# Minibinder variants against small ribosomal subunit protein eS24

Target sequence, eukaryotic eS24: MNDTVTIQTRKFMTNRLLQRKQMVIDVLHPGKATVPKAEIPEKLAKMYKTTPDVIFVFGFGTHFGGGKTTGFGMIYDSLDHAKTYKTWPV

Starting binder: SEKELEEAKEFVHKIVNELKKVVKELSAEEIIEKIKNLREEFKGSKIAVKYANMLIEAFEEQPIKAKHFIESIAESPEMIDVQTEVLAEIQ

All structures and binding effects described here were computed, and none was measured.

## Helix 3 and the loops

Checked in silico, Q62I with Q91S looked like a major downgrade from the starting binder. In the binder's loops, Gln62 had rested against target Phe56 and Gln91 had grazed target Thr62. The variant could not be placed reliably on the target, so its contacts offered no explanation, and the starting binder remained the incumbent.

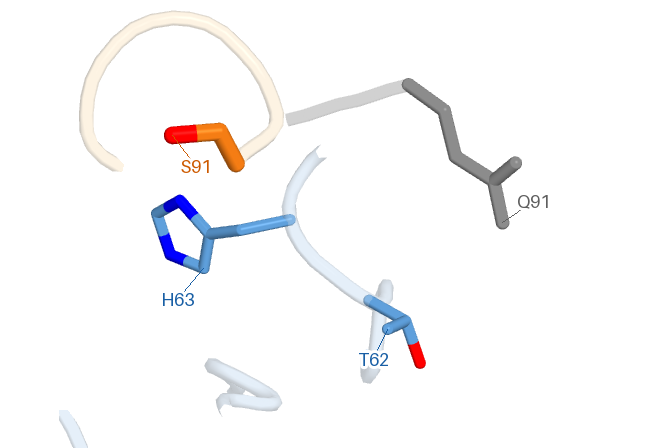
Q91S near target Thr62 and His63, with the variant laid onto the earlier pose (old side chain gray, new one orange, target residues blue). Here and below, any dashes link polar atoms that lie close in one sampled model; some don't hold up in repeat predictions, and the text doesn't count them.

What E61R did was reduce predicted binding. Glu61, on binder helix 3, had formed a salt bridge with target Lys37, whereas arginine found no lasting partner. Reversing the charge probably removed a useful attraction, and the change was dropped.

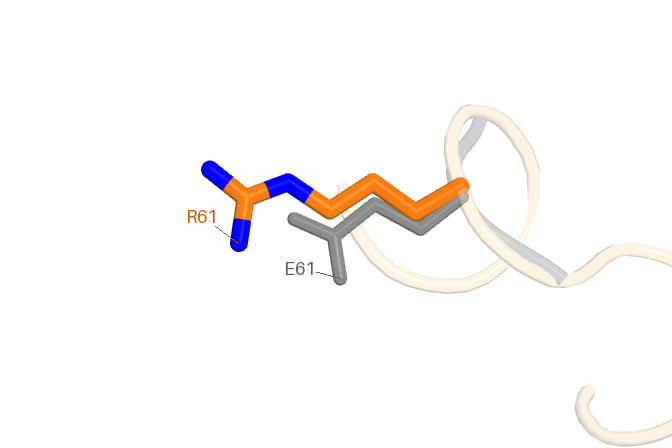
E61R, with the old binder laid onto the new pose and no target residue near enough to draw.

## Helix 4 and its surroundings

The binder bearing H68L and S76N outperformed the incumbent in the predictions and replaced it. On helix 4, Leu68 gave up histidine's hydrogen bond to target Tyr76 but kept the contacts with target Arg20, Tyr76 and Trp88, and also reached Tyr85. Binder Lys65 gained a backbone hydrogen bond to Tyr76. In the following loop, Asn76 lost serine's hydrogen bond to target Gln22. Leucine plausibly suited its aromatic neighbours, though neither change was tested alone.

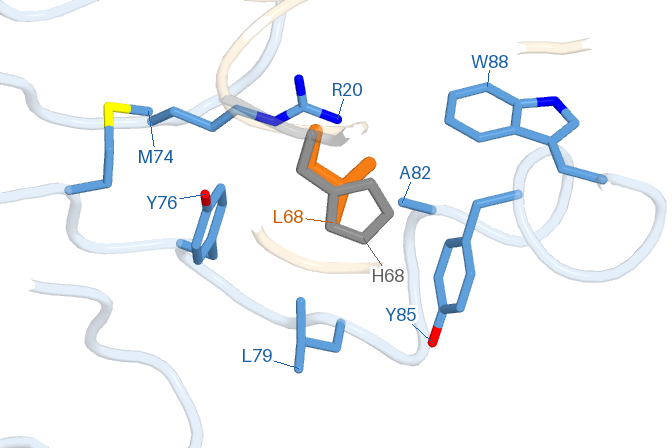
H68L among target Arg20, Tyr76, Tyr85 and Trp88.

Checked computationally, F11K, E25I, A66T and I73V together looked like an upgrade, and all were carried forward. Binder position 11 had no stable target contact in either form, while positions 25 and 73 still only brushed target Pro89 and Gln22, respectively. Thr66 on helix 4 touched target Phe56 less than alanine had, and binder Ala58 gained contact with target Phe58. These small shifts did not clearly account for the gain.

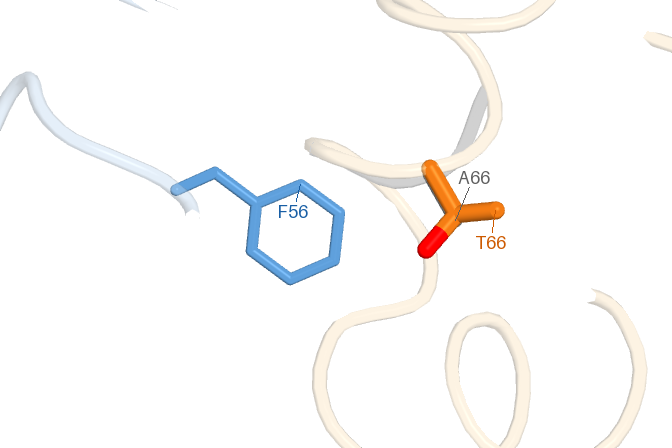
A66T beside target Phe56.

What A58K, K65I, K67R and E89Q did together was sharply reduce predicted binding, so the incumbent stayed. Binder Ile65 still lay against target Phe56 but lacked lysine's hydrogen bonds to the Asp53 backbone and Tyr76. Lys58 put a long side chain against target Phe56 and Phe58, hydrogen bonding to the Val57 backbone, and the binder's Glu61 salt bridge disappeared. Arg67 preserved the old contacts, and Gln89 remained peripheral. The lost polar links may have mattered, but no single change could be blamed.

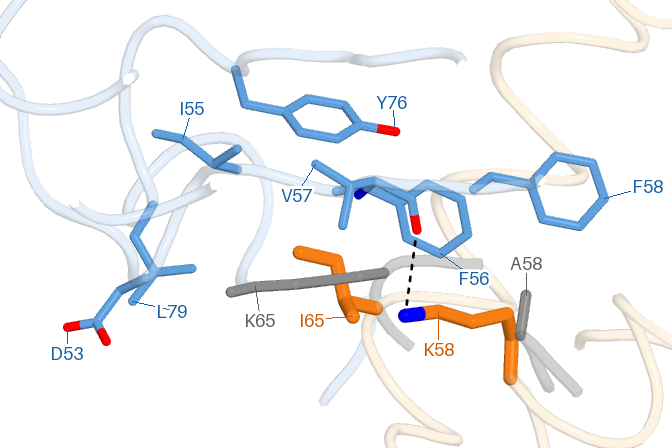
K65I and A58K near target Asp53, Phe56, Val57, Phe58 and Tyr76.

The binder bearing S72K and I90K was predicted to underperform the incumbent and was set aside. Ser72 on helix 4 had hydrogen bonded to target Arg20. Lysine formed a salt bridge with target Asp80 but brought its positive charge close to Arg20, with which binder Leu68 lost contact. Near the binder's C-terminus, Lys90 traded isoleucine's contact with target His63 for a hydrogen bond to the Thr70 backbone. Repulsion at Arg20 was one plausible cost.

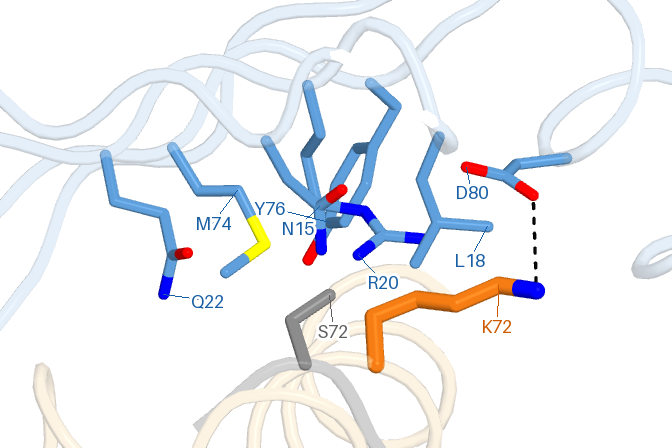
S72K near target Arg20, Met74, Tyr76 and Asp80.

## Helix 2

Checked in silico, K36E looked like an upgrade and became part of the incumbent. Neither lysine nor glutamate at this helix 2 position held a contact with the target, so contacts did not explain the result. The more negative charge might have helped at a distance or within the binder's own fold.

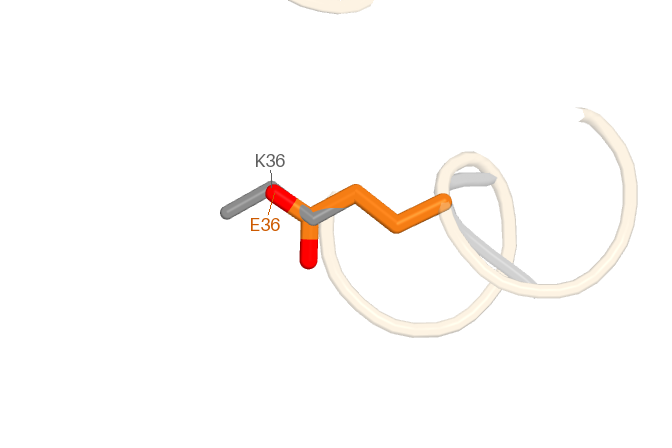
K36E, with no target residue close enough to show.

## The surface around target Phe72

What K24Q, L26M, E61D and V86L did as a set was reduce predicted binding, and none was kept. Binder Gln24 still met target Trp88, and Met26 grazed Pro89 as leucine had. Asp61, shorter than glutamate, lost the salt bridge to target Lys37. On helix 5, Leu86 retained valine's contacts with target Val24 and Thr70 but lost Phe72, as did binder Met54 and Leu87. Either the missing bridge or the looser cover over Phe72 could have contributed.

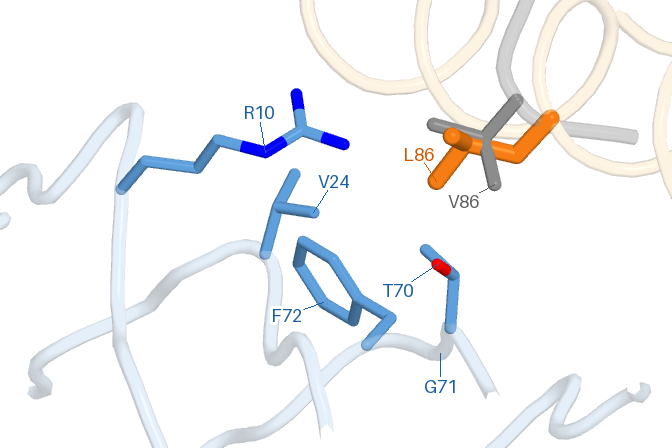
V86L beside target Val24, Thr70 and Phe72.

The binder bearing E61D and Q83W fell far below the incumbent in the predictions. Asp61 again failed to engage target Lys37. Trp83 on helix 5 touched target Phe72, as glutamine had, but binder Met54 lost that ring and binder Val86 lost target Thr70. The bulky indole may have displaced its neighbours, although its effect could not be separated from that of E61D.

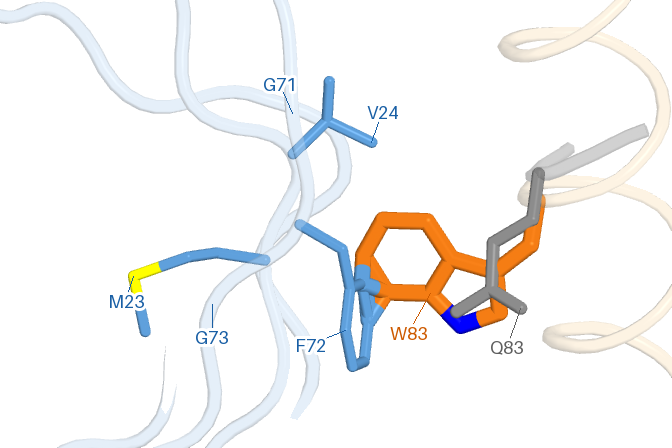
Q83W near target Val24 and Phe72.

Checked by modelling, M54I with L87W looked like a large downgrade and was discarded. Binder Met54 had spanned target Phe58, Gly59 and Phe72, but the shorter, branched isoleucine missed Phe72. Trp87 met target Gly59 in place of the Phe72 contact made by leucine. Binder Ala58 also came away from target Phe56 and Phe58. Both new residues were hydrophobic, which suggested that this surface needed the right shape as well.

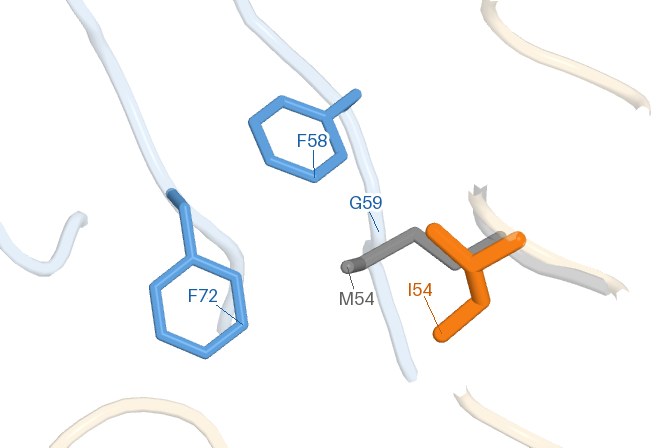
M54I beside target Phe58, Gly59 and Phe72.

## The strand bearing target Phe56 and Phe58

What Q62R did was greatly reduce predicted binding, leaving the incumbent in place. Binder Gln62 had lain against target Phe56, whereas arginine only skimmed target Val57 and Val90. Binder Lys24 lost target Trp88, and binder Ala28 and Ile64 lost Val90. The long, positive side chain appeared to fit poorly here and to unsettle the hold on the target's C-terminal tail.

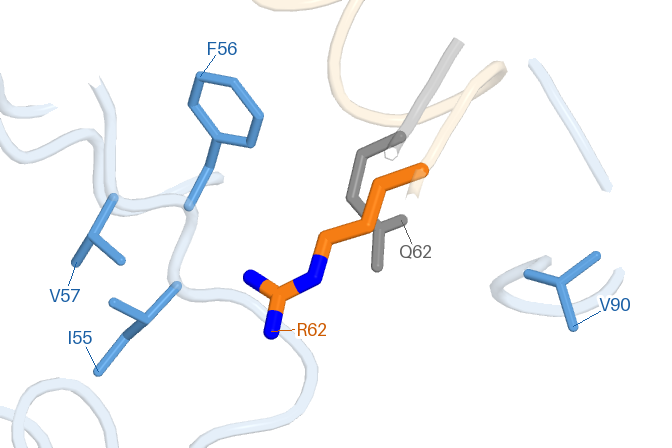
Q62R near target Phe56, Val57 and Val90.

The binder bearing K24R and Q62E performed about like the incumbent in the predictions and was not adopted. Binder Arg24 kept the contact with target Trp88 and Glu62 kept the one with Phe56, although binder Leu68 lost its backbone hydrogen bond to target Arg20. Glutamate closely matches glutamine in shape, which may explain why it was tolerated where the isoleucine and arginine variants had fared badly.

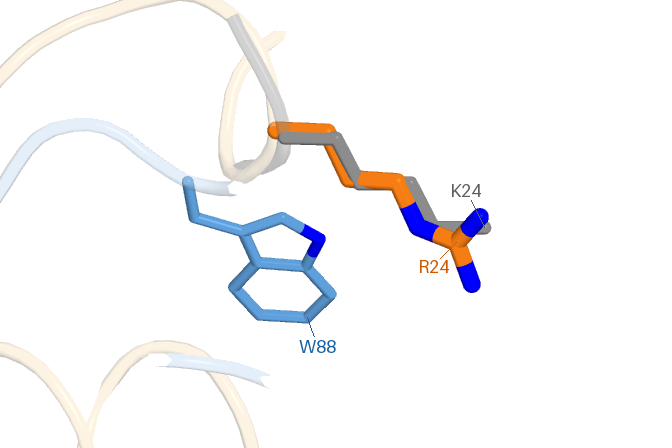
K24R beside target Trp88.

Checked in silico, A58V looked like a severe downgrade and was dropped. Ala58 on helix 3 had fitted against both target Phe56 and Phe58, while valine touched only Phe58. Binder Gln62 also lost Phe56, and binder Lys24 and Ala28 let go of the target's tail. Even this small increase in bulk seemed enough to push the binder off the strand, consistent with the earlier variant containing Lys58.

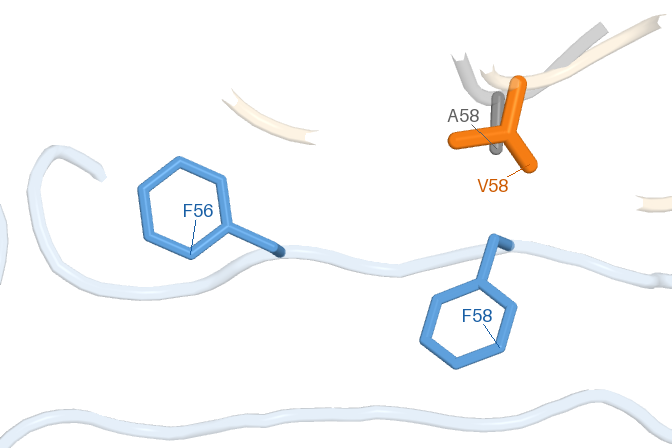
A58V beside target Phe56 and Phe58.

## Helix 5 and its neighbours

What E89W and Q91R did together was cut predicted binding heavily, so neither was retained. Binder Glu89 had brushed target His63, but tryptophan lay loosely near target Met13 and Gln22, hinting at a shifted pose. Arg91 lost both glutamine's backbone hydrogen bond with target Thr62 and its contact with Phe64. Binder Met54, Ala58 and Ile64 shed contacts too, so the disturbance reached well beyond the C-terminus.

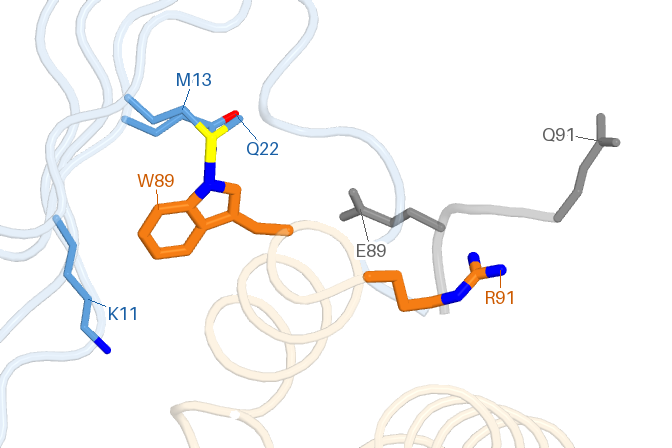
E89W and Q91R, with the old binder laid onto the new pose and target Lys11, Met13 and Gln22 drawn.

The binder bearing A58L and L87F was predicted to underperform the incumbent by a wide margin. Like valine, Leu58 kept target Phe58 but lost Phe56. Phe87 still touched target Phe72, yet binder Met54 no longer did, and binder Lys65 lost its hydrogen bonds to target Asp53 and Tyr76. Crowding at position 58 fitted the earlier results, though L87F may have shared the cost.

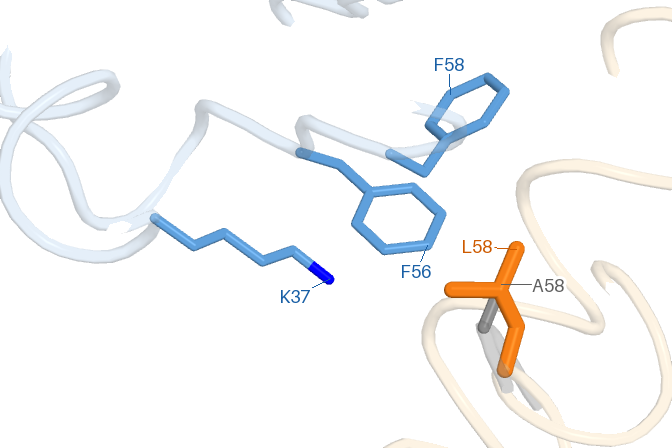
A58L near target Lys37, Phe56 and Phe58.

Checked computationally, E89L looked like a downgrade and was not kept. Glutamate on helix 5 had made only glancing contact with target His63, and leucine did little more, brushing His63 and Phe64. Binder Glu78 lost target Met13, while Thr66 and Phe69 gained target Phe56. These mixed shifts gave no clear cause, although the glutamine and tryptophan variants at this position had also done worse.

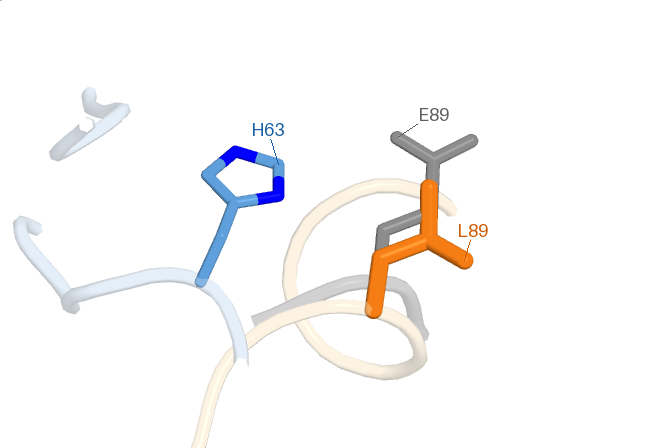
E89L beside target His63.

## What the target favored

The best design carried F11K, E25I, K36E, A66T, H68L, I73V and S76N. It was predicted to bind far better than the starting binder, with a confidently modelled interface.

Best design: SEKELEEAKEKVHKIVNELKKVVKILSAEEIIEKIENLREEFKGSKIAVKYANMLIEAFEEQPIKTKLFIESVAENPEMIDVQTEVLAEIQ

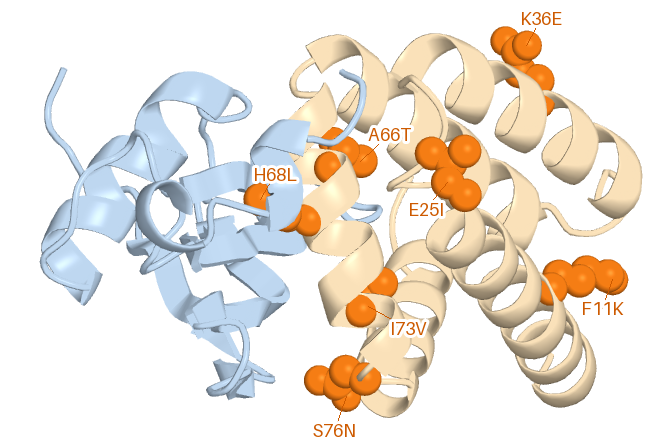
The whole final complex, with the target pale blue, the binder pale orange and side chains that differ from the start as orange spheres.

The predictions favored a close fit over the target's exposed aromatic residues. Against target Phe56 and Phe58, that meant a small alanine at binder position 58 and glutamine, or possibly glutamate, at 62. Target Phe72 was best covered by binder Met54, Gln83, Val86 and Leu87. Binder Leu68, introduced alongside S76N, sat among target Tyr76, Tyr85 and Trp88, while binder Lys24, Ile64 and Lys67 held the target's tail.

The favored polar residues on the binder were a glutamate at 61, long enough to reach target Lys37, a hydrogen-bonding lysine at 65, and a small serine at 72 beside target Arg20. Glu36 and Glu89 were also preferred despite making little or no contact, and binder Ile90 and Gln91 lay along the target's Gly61 to Phe64 loop.

Single changes argued most directly against added bulk at binder position 58, arginine at 61 or 62, and leucine at 89. Combined changes suggested, less firmly, avoiding larger side chains around target Phe72 and positive charge next to target Arg20.